# Side-chain replacements in a minibinder against HNH endonuclease

Target, HNH endonuclease: MYKTEKRTLRQNKMIHALISDIVKHTYNDFEATKPRSFSNDCRVVKETLKVAYAAEANLPGDFSTAKLSKIQARDFISSIIEFCFQFDIPLSASGLQMTDDINRYLFLCIKYRKCAVTGRRGEIHHVDPVGAGRDRRNYDHSKSRLICLSREMHTEAHQIGWLTFKSKYHVDGIILSPEAVKELNI

Starting minibinder: MKKIEIKRKYKELSRRFYNLSRKPNPSDEEILSLFASIFSVRKDVDDDEIRASFPFMLRELLKKLIQ

Nothing here was measured experimentally; all structures and effects on binding are computational predictions.

## Helix 3 and the target's acidic residues

The first mutant, I66M near the binder's C-terminus, had higher predicted affinity and became the working design. Isoleucine had packed against the target's T26, D41 and V44. Methionine traded V44 for F30 and kept the backbone hydrogen bond to R36. Its longer, flexible side chain may have fitted better, although binder K63 lost a hydrogen bond to the backbone of target D29.

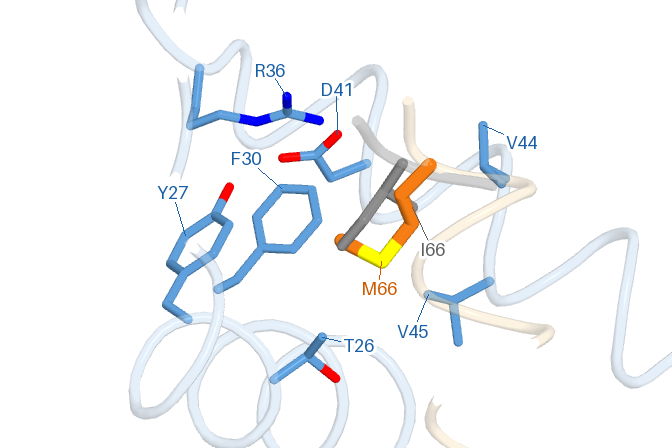
I66M near target T26, F30 and D41, with the old side chain gray, the new one orange and target residues blue. These views use one predicted model apiece and draw its polar contacts as dashes; the text goes by what most predictions agree on, which may be fewer bonds.

Combining R42F in helix 2 with R59Q in helix 3 gave much lower predicted affinity. R42 had hydrogen-bonded to target Q86, and R59 had formed a salt bridge with target D29. The mutant could not be placed reliably, and either lost interaction might have been responsible.

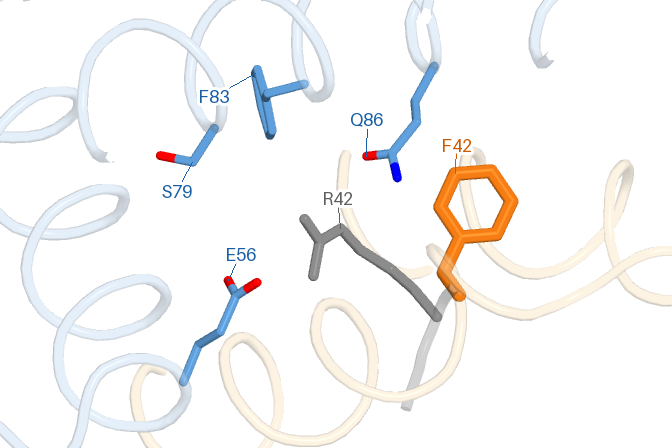
R42F beside target E56, F83 and Q86.

With P55K in helix 3, predicted affinity was higher, and the replacement was kept. Lysine preserved proline's packing on target F87 and added a salt bridge to D88. That pairing probably helped, and removing a proline may also have steadied the helix.

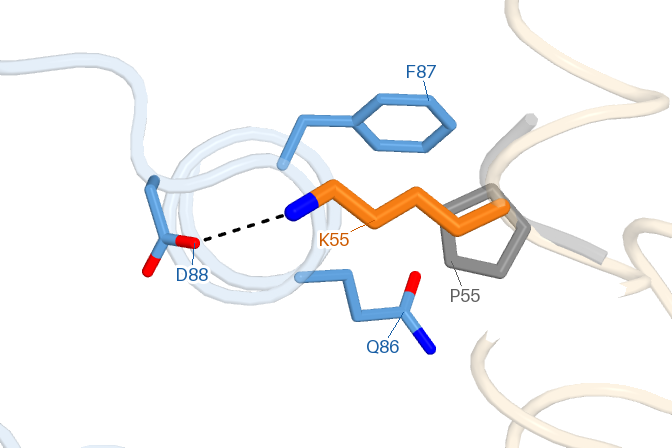
P55K with target F87 and D88.

L65F, toward the end of the same helix, sent predicted affinity far lower. Leucine had rested against target T48, whereas phenylalanine yielded no dependable binding geometry. The ring may have been too bulky there.

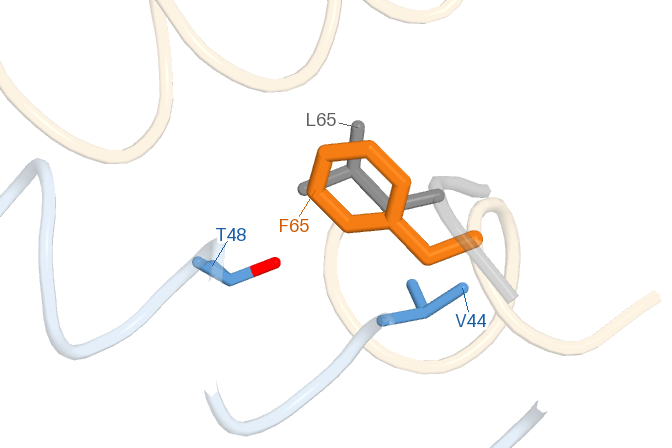
L65F next to target V44 and T48.

## Around the target's E56

The helix 2 pair F39N and K43R also left predicted affinity much lower. F39 had covered the target's A52 and F83, which the small, polar asparagine only grazed. Arginine preserved K43's salt bridge to target E56, though binder R42 lost its own. Reduced hydrophobic packing seemed the likelier cause, but F39N was never tested alone.

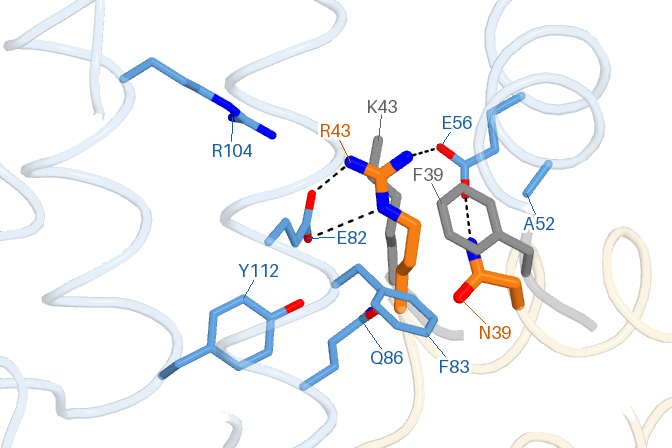
F39N and K43R among target A52, E56, E82 and F83.

Predicted affinity was far lower for K43E by itself. The salt bridge to target E56 gave way to a negative charge close to both E56 and E82. A new bridge to target K111 apparently could not offset the repulsion.

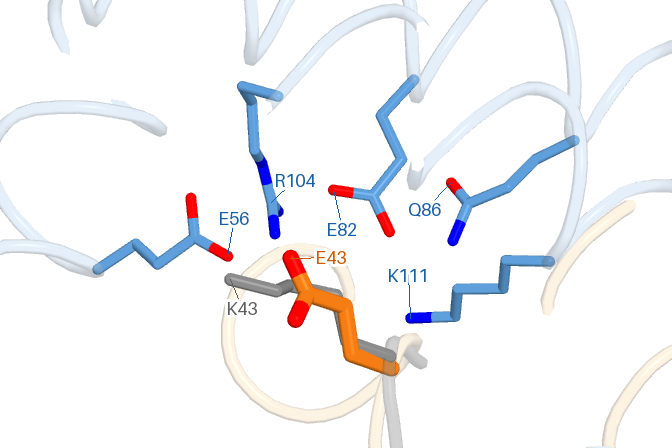
K43E with target E56, E82 and K111.

Making F39W in helix 2 together with L65V in helix 3 left predicted affinity about unchanged, so the working design stayed as it was. Tryptophan retained the target's A52 and F83, reached Q86 and hydrogen-bonded to E56, while valine touched V44 instead of T48. Elsewhere, binder F35 lost target L49 and binder R42 lost its hydrogen bond to Q86. Gains and losses may have cancelled.

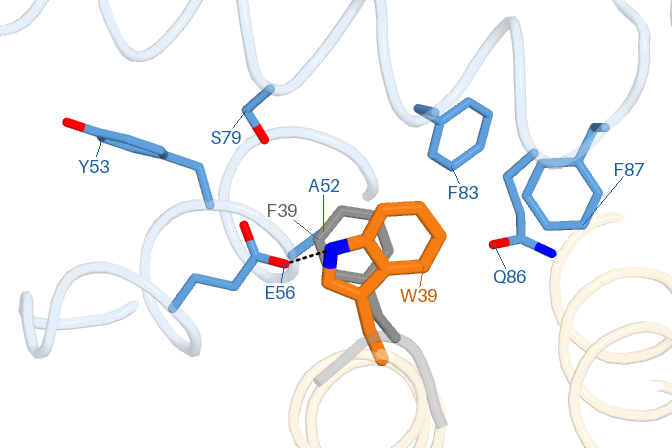
F39W against target A52, E56, F83 and Q86.

For K43H in helix 2 with M66D in helix 3, predicted affinity was much lower. No convincing complex emerged. Mostly neutral histidine would be a poor substitute in the salt bridge to target E56, and aspartate would replace methionine's packing with a negative charge near target D41. Either could have mattered.

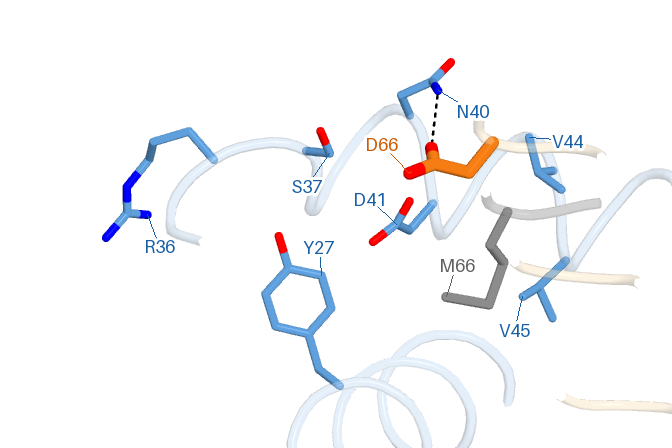
M66D near target R36, D41 and V45.

## The surface formed by the target's T48, L49 and A52

F35L in helix 2 resulted in far lower predicted affinity. Phenylalanine had spanned the target's T48, L49 and A52, but leucine scarcely reached T48. The binder shifted, and its R42 lost the salt bridge to target E56. Being hydrophobic was evidently not enough without the ring's size and shape.

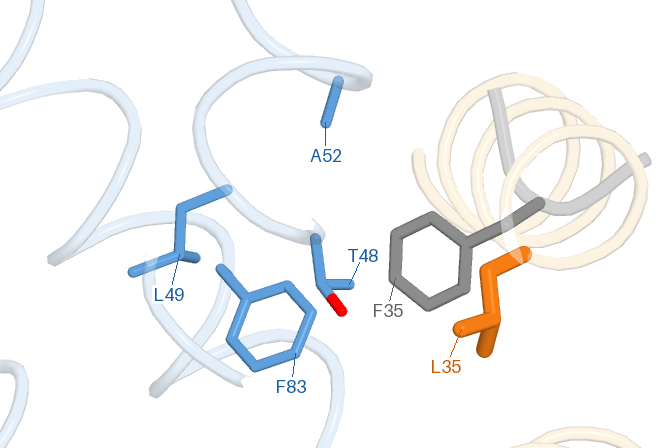
F35L facing target T48, L49 and A52.

F35H paired with R59I likewise had much lower predicted affinity. The smaller, more polar histidine ring made only a glancing contact with target T48. Isoleucine packed on the target's T26, Y27 and F87 but gave up the salt bridge to D29. The thinner packing at 35 echoed the leucine mutant, though both replacements could have contributed.

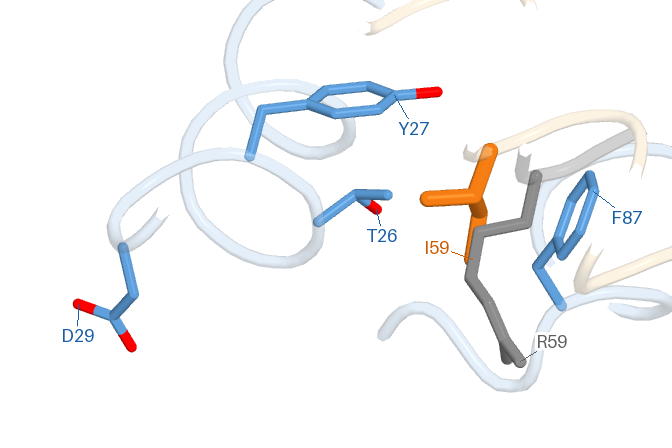
R59I with target T26, Y27, D29 and F87.

Predicted affinity ended up far lower with F35S, too. Serine offered little to cover the three target residues under the original ring, and the binder's placement became uncertain. All three variants were consistent with F35 serving as an anchor.

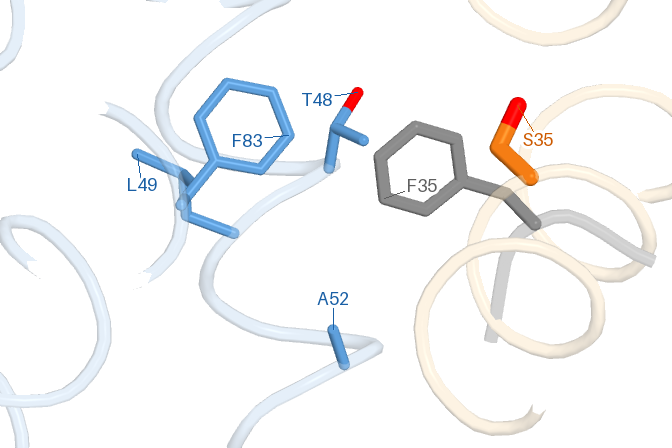
F35S opposite target T48, L49 and A52.

## Helices 2 and 3 from the target's V45 to F87

The mutant R42E had lower predicted affinity. Glutamate still hydrogen-bonded to target Q86 but could not replace arginine's salt bridge to E56. Binder residues F35, A36 and L62 each lost a packing contact as well, suggesting that the charge reversal loosened the wider interface.

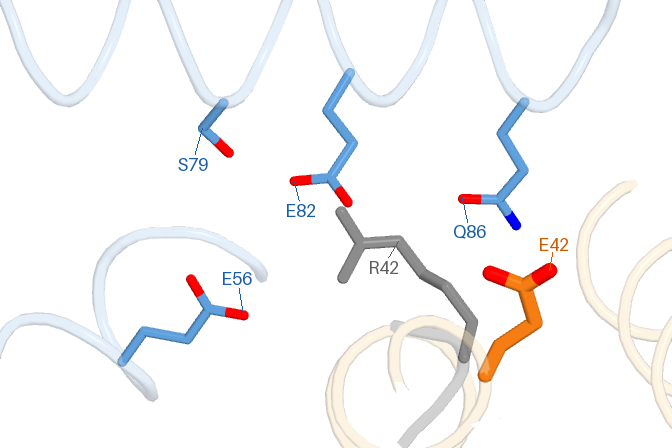
R42E near target E56 and Q86.

L62Y in helix 3 took predicted affinity much lower. Leucine had packed on the target's V45 and T48, and tyrosine produced no trustworthy arrangement of the complex. One possible reason was the cost of burying a hydroxyl group without a hydrogen-bond partner.

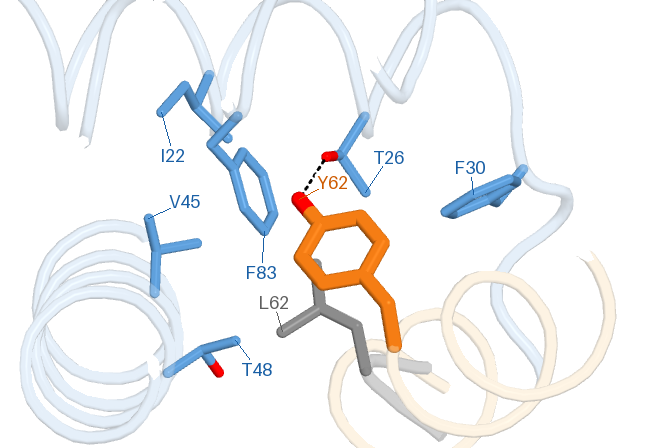
L62Y among target I22, V45, T48 and F83.

Predicted affinity was lower with L32Y, early in helix 2. Both side chains packed on the target's T48 and V51, so the contacts did not explain the difference.

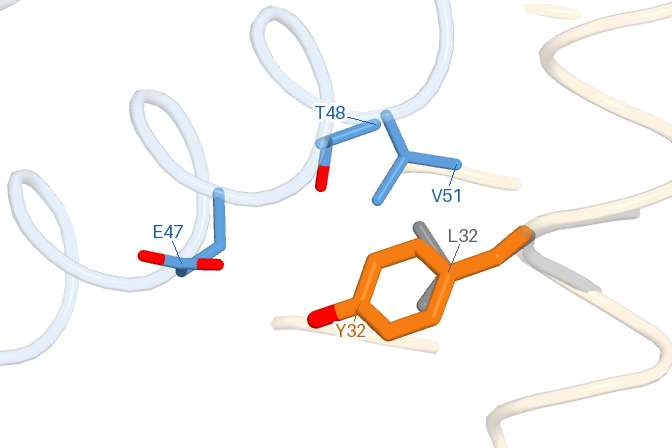
L32Y beside target T48 and V51.

A36V in helix 2 and L62F in helix 3 together gave higher predicted affinity, and both entered the working design. Valine touched target A52, as alanine had. Phenylalanine kept the target's V45 and T48 and added I22, L49 and F83. Binder R42 and R51 gained packing on target F87, while binder K55 lost its bridge to D88.

The new hydrophobic contacts pointed toward L62F, although its effect was not isolated. Since this mutant accommodated a ring at 62, tyrosine's trouble was more plausibly its hydroxyl.

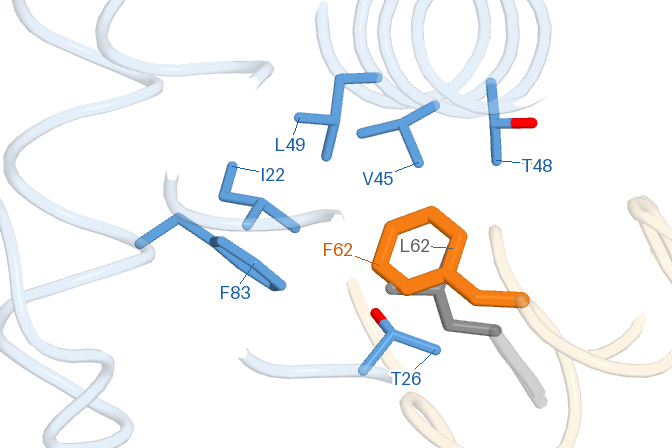
L62F with target I22, V45, T48, L49 and F83.

When R42E was tried on this new working design, predicted affinity was far lower. Arginine had linked the target's E56, Q86 and F87, and without it the complex could not be modelled with confidence. As before, an acid seemed ill suited to the neighborhood of E56.

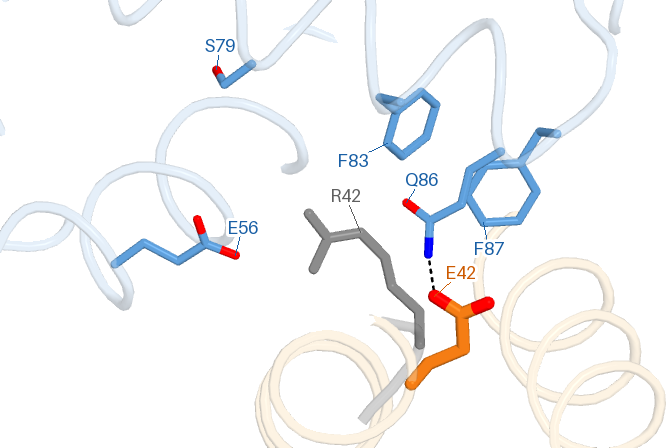
R42E in the updated design, near target E56, Q86 and F87.

The combination of D44F in helix 2 and L58F in helix 3 had higher predicted affinity and was retained. Neither side chain at 44 made steady contact with the target. At 58, phenylalanine packed on the same target residues as leucine, F83 and F87. Ring-to-ring packing might have fitted better, but the contacts did not settle which replacement helped.

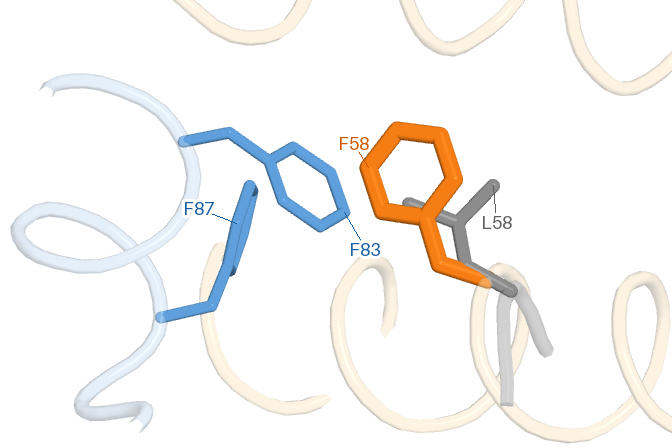
L58F against target F83 and F87.

## The whole interface

That mutant was the best overall, carrying A36V, D44F, P55K, L58F, L62F and I66M. Its predicted affinity was much higher than the starting design's, and its interface was modelled with confidence.

Final minibinder: MKKIEIKRKYKELSRRFYNLSRKPNPSDEEILSLFVSIFSVRKFVDDDEIRASFKFMFRELFKKLMQ

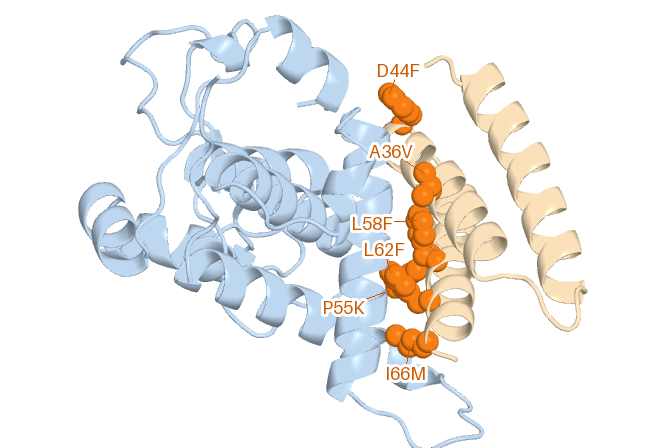
The final complex, with the target pale blue, the binder pale orange and side chains that differ from the start as orange spheres.

The predictions favored an aromatic core on binder helices 2 and 3. F35 covered the target's T48, L49 and A52, a large ring at 39 covered A52 and F83, F62 reached I22 and V45, and F58 met F83 and F87. Support was most direct for F35, since the others were changed only in pairs or to one alternative alone. Toward one end, leucine at 32 and methionine at 66 were preferred.

Around that core, the predictions favored positive side chains: R42 and K43 by target E56, and probably R59 by target D29. Lysine beat proline at 55, although its bridge to target D88 did not persist. They argued against acids at binder positions 42 and 43, smaller or polar residues at 35, tyrosine at 32 or 62, and phenylalanine at 65.